# Side-chain swaps in an antibody Fv directed at a DUF192 protein

The target is a DUF192 domain-containing protein from Betaproteobacteria: MTSKANTIIHDSTGQALVTKLRHADSYFTRLRGLIGSPPLALQEGILISPCKQVHTHFMKYSIDVVFLDKHLTVINKIEAMPPWRVSSYVAVARYVLELPAYTAQDLEPADQLRLETR

The starting binder is an antibody Fv: VH: QVQLQQSGAEVKKPGESLKISCKGSGYNFDFVLIGWVRQMPGKGLEWMGIILLSNGKTRYSPSFQGQVTISADKSISTAYMQWSSLKASDTAMYYCARVGLKPTDEGYLEMTGAFDIWGQGTMVTVSS VL: DIQMTQSPSTLSASVGDRVTITCRASQSIGDRLAWYQQKPGKAPKLLIYQATSLQSGVPSRFSGSESGTEFTLTISSLQPDDFATYYCQQTGPTHSTFGQGTKLEIK

In silico complex, binder last:
């Protein structure tokens, strides 16, 4: 267990969006995603990389989905994506951040995020 | 063009094992749900279960839970159905089919739940 | 389990007739219903999804409707190509069931 970043900060507000970040950056962890997991708690999130498209098949709750470019700039978002859906393909995305439903309300396209270890 | 190609007809004896295949082409099948449907001779359609090709997660009809195994090999876009010990009552046509998706105004596709692309079917005959 | 009951089991009709096939769900399923056509020796073909939406490439003489737990497939003017067996399906995401089928025969 090395010191991967555990915090995502919204630059313009300085607000910690996530303080308990999971990384899905291996083949197996990307395939599994959130399937079979309990709902993300407040302050939790999963950063999937590389990723340009996600699905919610077999999930039992809605999530917020944030598409990010290689610099962690917000491209767009889907709020409260229901189970059994497939997102649009976002060609310029390099990451997808999955969050509890309605936690991405204040994020807008072109907003900057950053990763930190705290 | 999107296609599902099934393996050829099988003639088997009771007690034998069998694995039949359903290969997708012409589309990215990573997010595709594939369903299996049985049709006994002269009978109607029976929903058996679904599989997500990307990770192999399944759901079975209660009537088929424990009777068959549905599996996948994502690397070749292929779903499988497998019996460990065939019975004469397993004689039927077996179809695979893709669950359809439609766009929404919300930035995602929703499942229609309907099967919009069907394989040609695999006839399985189990007799002495 | 949701039971889907089709009626009639067999229907005799002539070219040009208006034909109605009914499917009843044992409980509320919203619009989660599909209609299929199947000819002997062939895979089923999707006609209608989400109760009323016509699948691409299906002739407009086919239509679907819903009222509560009753669903109807209508063929407005029967063509020779329409003699087949028709199935409804409740289209749940994790479990689904088909009706028993309606055979549409030439009178």
């Amino acid at each position: 267990m090395t010191s991967k970043a555990n915090t995502i900060i919204h630059d313009s507000t300085g607000q910690a969006l996530v303080t308990k970040l999971r990384h899905a950056d291996s083949y197996f962890t990307r395939l599994r995603g959130l399937i079979g997991s309990p709902p993300l708690a407040l302050q939790e999130g999963i950063l999937i990389s590389p990723c340009k498209q996600v699905h919610t098949h077999f999930m039992k709750y809605s999530i917020d989905v944030v598409f990010l470019d290689k610099h962690l700039t917000v491209i767009n978002k889907i709020e409260a994506m229901p189970p059994w859906r497939v997102s649009s393909y976002v060609a310029v995305a390099r990451y997808v951040l999955e969050l509890p439903a309605y936690t991405a309300q204040d994020l807008e396209p072109a907003d900057q995020l950053r990763l930190e270890t705290r | 063009q999107v296609q599902l190609q099934q393996s050829g007809a099988e003639v088997k004896k009771p007690g034998e094992s069998l694995k039949i295949s359903c290969k997708g082409s012409g589309y990215n099948f990573d997010f595709v749900l594939i369903g299996w449907v049985r049709q006994m001779p002269g009978k109607g359609l029976e929903w058996m279960g679904i599989i997500l090709l990307s990770n192999g997660k399944t759901r079975y009809s209660p009537s088929f839970q424990g009777q068959v195994t549905i599996s996948a090999d994502k690397s070749i876009s292929t779903a499988y159905m497998q019996w460990s010990s065939l019975k004469a009552s397993d004689t039927a046509m077996y179809y695979c089919a893709r669950v359809g998706l439609k766009p929404t105004d919300e930035g995602y596709l929703e499942m229609t739940g309907a099967f919009d692309i069907w394989g040609q079917g695999t006839m399985v005959t189990v007799s002495s | 389990d949701i039971q889907m009951t089709q009626s009639p089991s067999t229907l005799s009709a002539s070219v040009g007739d208006r034909v109605t096939i009914t499917c009843r769900a044992s409980q509320s399923i919203g619009d989660r219903l599909a209609w299929y056509q199947q000819k002997p020796g062939k895979a089923p073909k999707l006609l209608i999804y989400q109760a009323t939406s016509l699948q691409s490439g299906v002739p407009s003489r086919f239509s679907g409707s819903e009222s509560g737990t009753e669903f109807t497939l209508t063929i407005s003017s029967l063509q020779p190509d329409d003699f087949a067996t028709y199935y409804c399906q409740q289209t749940g995401p994790t479990h689904s069931t088909f009706g028993q089928g309606t055979k549409l025969e030439i009178k």

Numbering runs sequentially along each chain and follows no antibody scheme. Every structure and every statement about binding here comes from computation, with no experiment behind it.

## The site

The target presents a loop carrying Gln53, His55, His57 and Phe58, and a strand carrying Trp84, Arg85 and Val86. In the starting model, VH Phe31 and Leu33 of CDR-H1 each bridge these two features, while CDR-H2 gathers around target Phe58.

CDR-H3 follows the strand, with VH Gly107 and Leu109 forming main-chain hydrogen bonds to target Ser88 and Val86, respectively. From CDR-L3, VL Pro93 and Thr94 rest against target Trp84.

Each trial makes one or two swaps in the current lead, the best design up to that point.

## Trial 1: VH L109Y

VH L109Y, in CDR-H3, is predicted to strengthen binding greatly and becomes the current lead. Leucine and tyrosine both lie against target Val86 and hydrogen-bond to it through the main chain. Tyrosine offers a broader surface, but the unchanged contacts do not explain so large a gain.

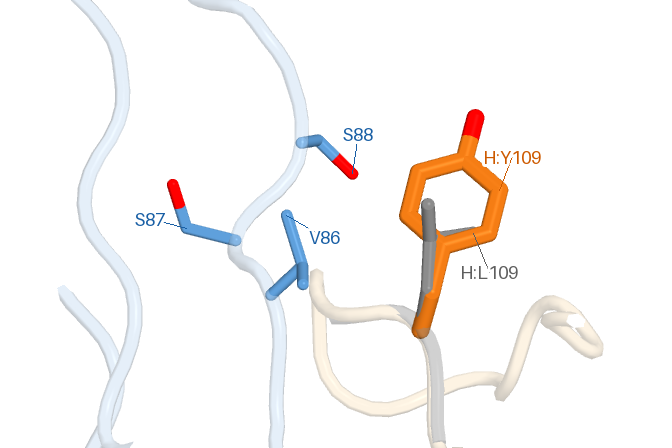
VH L109Y, with the old side chain in gray, the new one in orange, and target Val86, Ser87 and Ser88 in blue. Here and below, any dashes link polar atoms that lie close in one sampled model; the description keeps to bonds found in a majority of the models.

## Trial 2: VH L52I and Y109I

Together, VH L52I and Y109I underperform badly in silico. In the current lead, VH Leu52 touches target His57 and Phe58, and VH Tyr109 touches target Val86. The variant cannot be placed reliably on the target. Isoleucine branches close to the backbone and may fit poorly at either position.

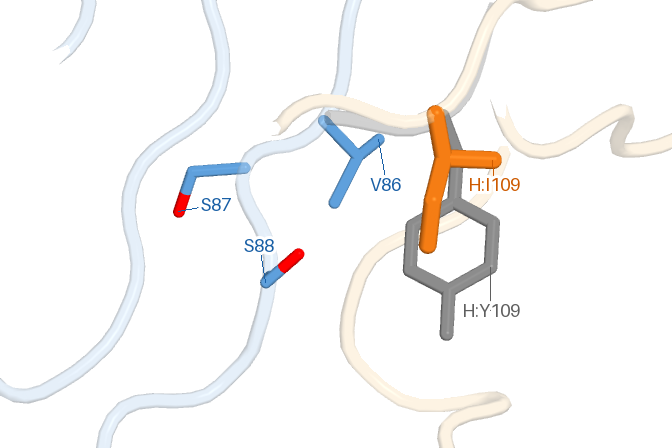
VH Y109I beside target Val86, Ser87 and Ser88.

## Trial 3: VH L33W and VL P93R

For VH L33W with VL P93R, the predicted effect is negative. VH Trp33 keeps leucine's contacts with target His57, Phe58 and Trp84 and adds a hydrogen bond to that histidine. However, VH Leu52 loses target Phe58, and VH Lys57 loses target Ile35. VL Arg93 still meets target Trp84 but sits near the equally positive target Arg85. Crowding, repulsion or both may be responsible.

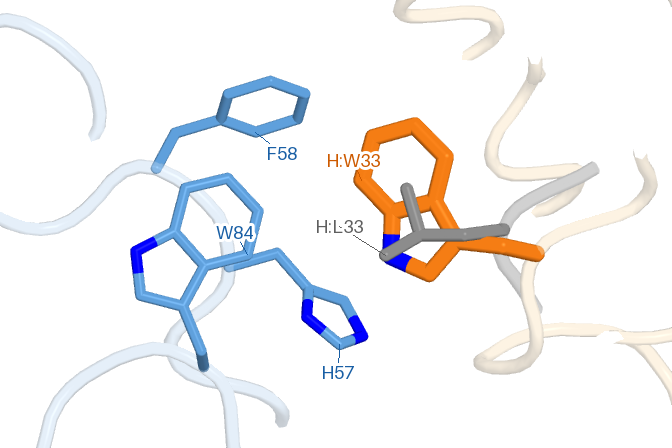
VH L33W with target His57, Phe58 and Trp84.

## Trial 4: VH F31M

VH F31M leaves predicted binding about the same and is not kept. Methionine preserves the packing against target Gln53, His55 and Val86 and the main-chain hydrogen bond to target His57. It also reaches target Val54, while VH Leu52 picks up target His55. A flexible hydrophobic chain can apparently stand in for the ring.

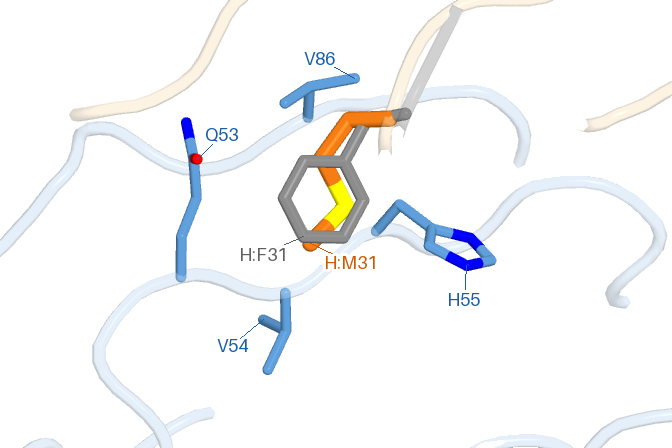
VH F31M among target Gln53, Val54, His55 and Val86.

## Trial 5: VL T94L

The predicted effect of VL T94L is neutral, so the current lead stands. Threonine and leucine both lean on target Trp84, and the extra hydrophobic surface seems to add little.

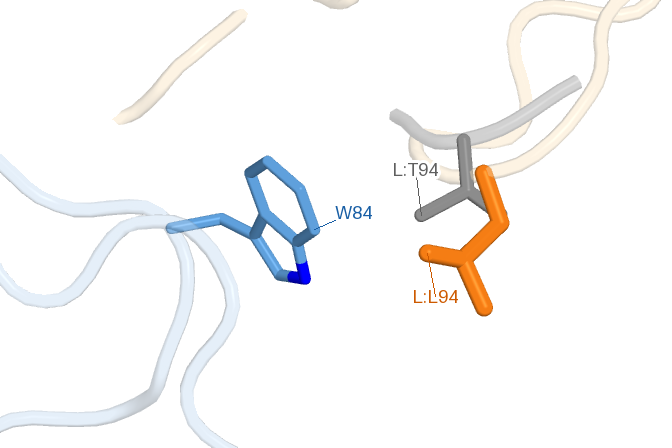
VL T94L next to target Trp84.

## Trial 6: VH Y109T

VH Y109T is predicted to weaken binding. Threonine keeps the main-chain hydrogen bond with target Val86 but no longer packs against it, probably because it is too short. A new salt bridge between VH Glu110 and target Arg85 does not make up the difference.

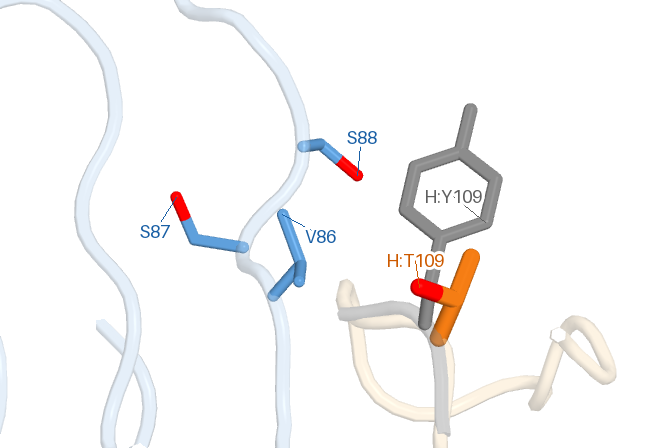
VH Y109T alongside target Val86, Ser87 and Ser88.

## Trial 7: VH Y108R

VH Y108R underperforms in silico by a wide margin. Tyrosine covers a largely nonpolar patch formed by target Ile78, Met81, Pro82 and Arg85. With arginine, no dependable model of the complex emerges. Losing the ring while bringing a positive charge toward target Arg85 is a plausible cause.

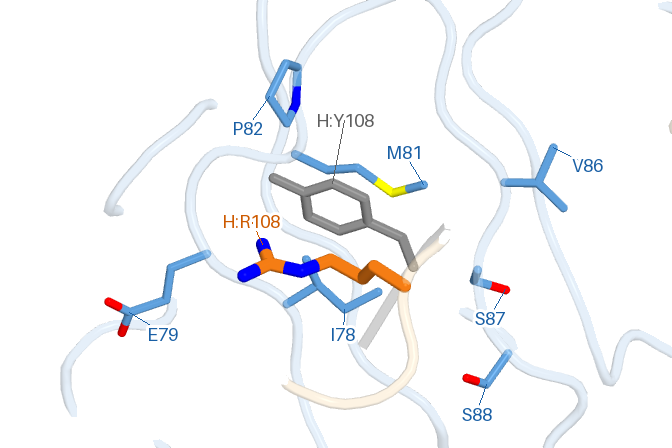
VH Y108R with nearby target residues, including Ile78, Met81 and Pro82.

## Trial 8: VH L33N

The predicted effect of VH L33N is strongly negative. Leucine nestles among the rings of target His57, Phe58 and Trp84, whereas the variant's position on the target is uncertain. Asparagine is similar in size, which suggests that its polar amide is costly to bury here.

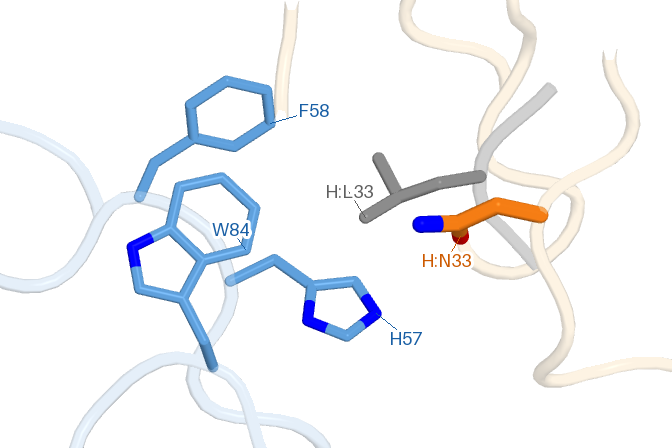
VH L33N facing target His57, Phe58 and Trp84.

## Trial 9: VH L52F and Y108W

Combining VH L52F and Y108W is predicted to weaken binding severely. Both swaps enlarge residues already in contact, one with target His57 and Phe58, the other with the patch around target Met81. Either might overfill its space, but there is no trustworthy bound structure to inspect.

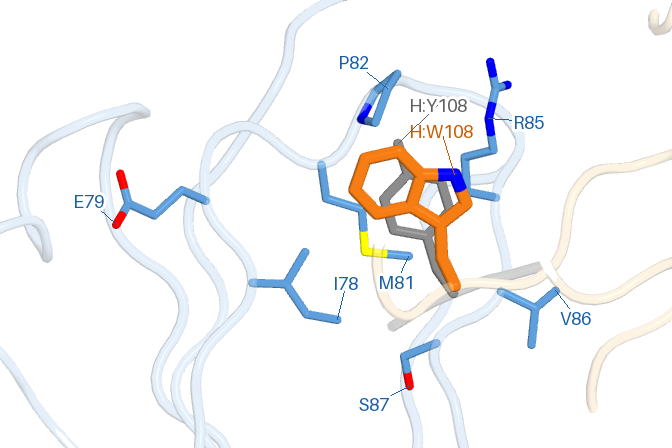
VH Y108W with target residues including Ile78, Met81, Pro82 and Arg85.

## Trial 10: VH L101A and E106L

VH L101A with E106L outperforms the current lead in silico, and both CDR-H3 swaps carry forward. Alanine gives up a glancing contact with target Val86, while VH residue 106 only grazes target Ile78 before and after. Elsewhere, VH Ile50 now meets target Trp84, and VH Lys74 packs against and hydrogen-bonds to target Tyr27, although VH Tyr109 stops packing against target Val86. The benefit may come from a small resettling of the interface or from removing a charge, and neither swap can be credited alone.

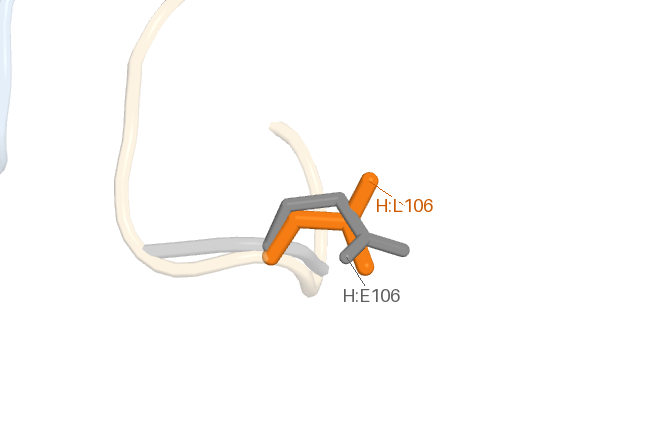
VH E106L, with no target residue near enough to be drawn.

## Trial 11: VH G107V and Y109F

VH G107V and Y109F have a large negative predicted effect. The hydrogen bonds to target Ser88 and Val86 persist, and valine even adds contact with target Ile78, so the contacts do not account for the loss. The loop may need glycine's backbone freedom, tyrosine's hydroxyl or both.

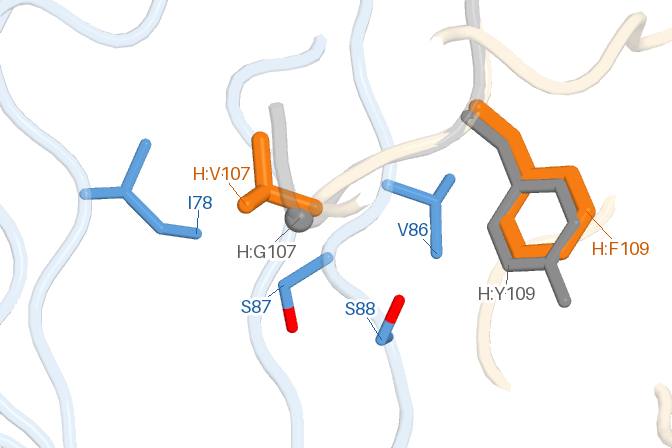
VH G107V and Y109F beside target Ile78, Val86, Ser87 and Ser88.

## Trial 12: VH F31D

VH F31D underperforms in silico. Aspartate still touches target His55 and Val86, but the packing against target Gln53 and the hydrogen bond to target His57 disappear. VH Lys74 also loses its hydrogen bond to target Tyr27. Since methionine is tolerated, this position seems to prefer a sizeable nonpolar side chain to a short, charged one.

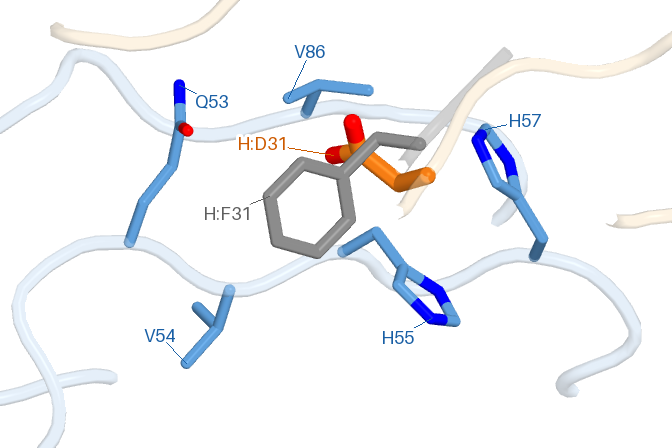
VH F31D among target Gln53, Val54, His55, His57 and Val86.

## Trial 13: VH L33G and G107D

Pairing VH L33G with G107D is predicted to weaken binding sharply, and the bound arrangement is left in doubt. The first swap removes the side chain that meets target His57, Phe58 and Trp84. The second adds bulk and charge where the main chain bonds to target Ser88. Either could do the damage.

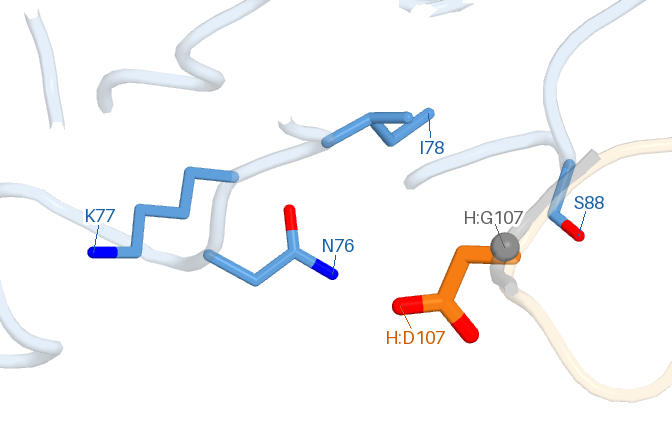
VH G107D near target Asn76, Lys77, Ile78 and Ser88.

## Trial 14: VH L106D

For VH L106D, the predicted effect is negative. Leucine and aspartate both just brush target Ile78, so the contacts offer no explanation. Read alongside trial 10, which removes a glutamate here, the result suggests that an acidic residue suits this position poorly.

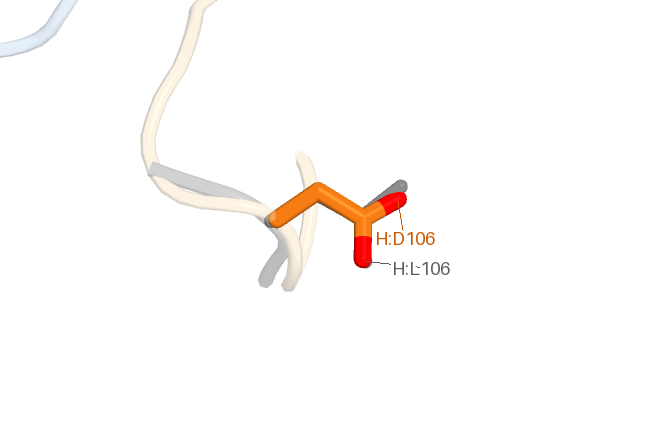
VH L106D, with no target residue within drawing range.

## Trial 15: VH L33M and L106I

VH L33M with L106I underperforms heavily in silico. Methionine retains contact with target His57, Phe58 and Trp84, and isoleucine still skims target Ile78. VH Asn55 gains a hydrogen bond to the backbone of target Leu31, but VH Ile50 loses target Trp84 and VH Met111 loses target Val86. Even conservative changes of shape can apparently disturb neighbouring packing, though the share of each swap is unknown.

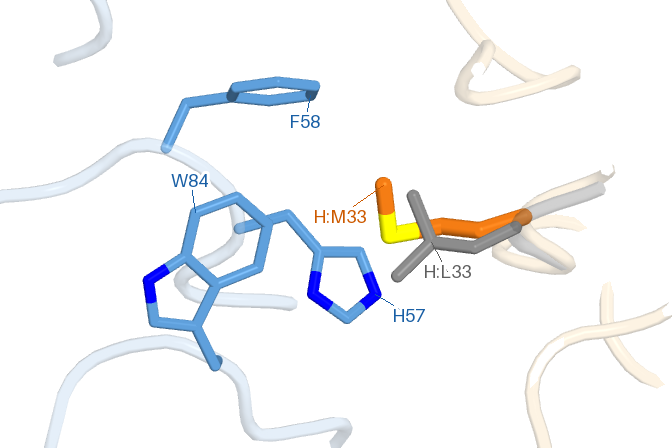
VH L33M against target His57, Phe58 and Trp84.

## Trial 16: VH G113F and VL R32K

VH G113F with VL R32K is predicted to strengthen binding, and both swaps join the current lead. Where glycine makes no lasting contact, VH Phe113 reaches from CDR-H3 to target Trp84, while VH Ile50 loses its contact with that ring. VL residue 32, in CDR-L1, has no steady target contact in either form. The new aromatic packing is the likelier cause, but the swaps are not tested separately.

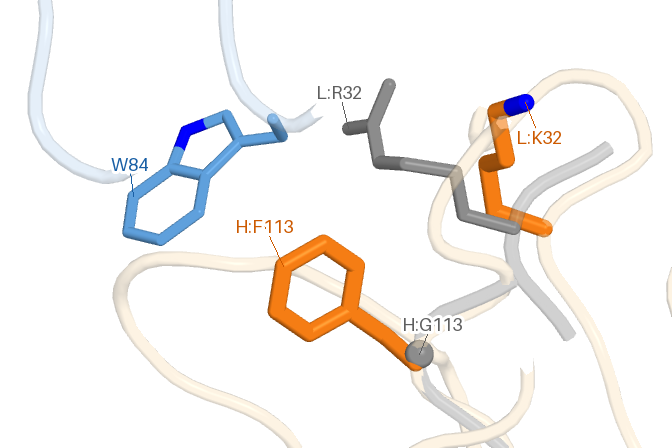
VH G113F and VL R32K with target Trp84.

## Trial 17: VH L33G and G107F

The predicted effect of VH L33G with G107F is strongly negative, and no reliable complex results. Glycine again strips away the side chain facing target His57, Phe58 and Trp84, while phenylalanine may distort the backbone that pairs with target Ser88. Their effects cannot be separated.

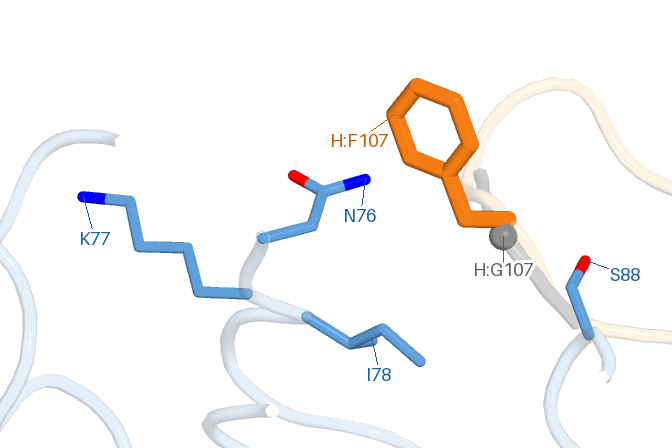
VH G107F near target Asn76, Lys77, Ile78 and Ser88.

## The final design

The best design overall comes from trial 16: VH: QVQLQQSGAEVKKPGESLKISCKGSGYNFDFVLIGWVRQMPGKGLEWMGIILLSNGKTRYSPSFQGQVTISADKSISTAYMQWSSLKASDTAMYYCARVGAKPTDLGYYEMTFAFDIWGQGTMVTVSS VL: DIQMTQSPSTLSASVGDRVTITCRASQSIGDKLAWYQQKPGKAPKLLIYQATSLQSGVPSRFSGSESGTEFTLTISSLQPDDFATYYCQQTGPTHSTFGQGTKLEIK

It carries VH L101A, E106L, L109Y and G113F, together with VL R32K. It far outperforms the starting Fv in silico, and its interface is modelled with confidence.

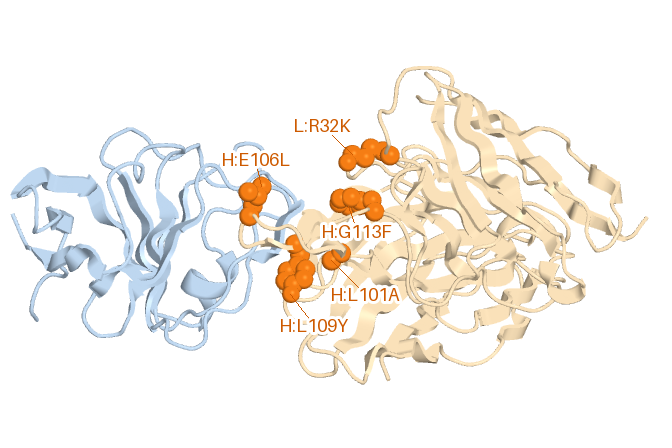
The final complex, with the target in pale blue, the binder in pale orange and the side chains that differ from the start as orange spheres.

## What this target wants from a binder

The predictions favor well-fitted nonpolar side chains around target His57, Phe58 and Trp84. VH Leu33 touches all three, and every variant replacing it fares worse, although only asparagine is tested alone. VH Leu52 helps cover the first two, while VH Met111, VH Phe113 and VL Pro93 surround the tryptophan. At VH 31, phenylalanine and methionine serve about equally well.

Along the target strand, the models favor main-chain hydrogen bonds from VH Gly107, Tyr109 and Met111 to target Ser88, Val86 and Trp84, respectively, with VH Tyr108 covering the patch around target Met81. Tyrosine is the best residue tried at VH 109, and leucine does better than aspartate at VH 106.

The predictions argue against aspartate at VH 31, asparagine at VH 33 and threonine at VH 109. Positive charge near target Arg85 also looks unfavorable, as does replacing VH Gly107 or Leu52, though the evidence at those two positions comes only from paired swaps.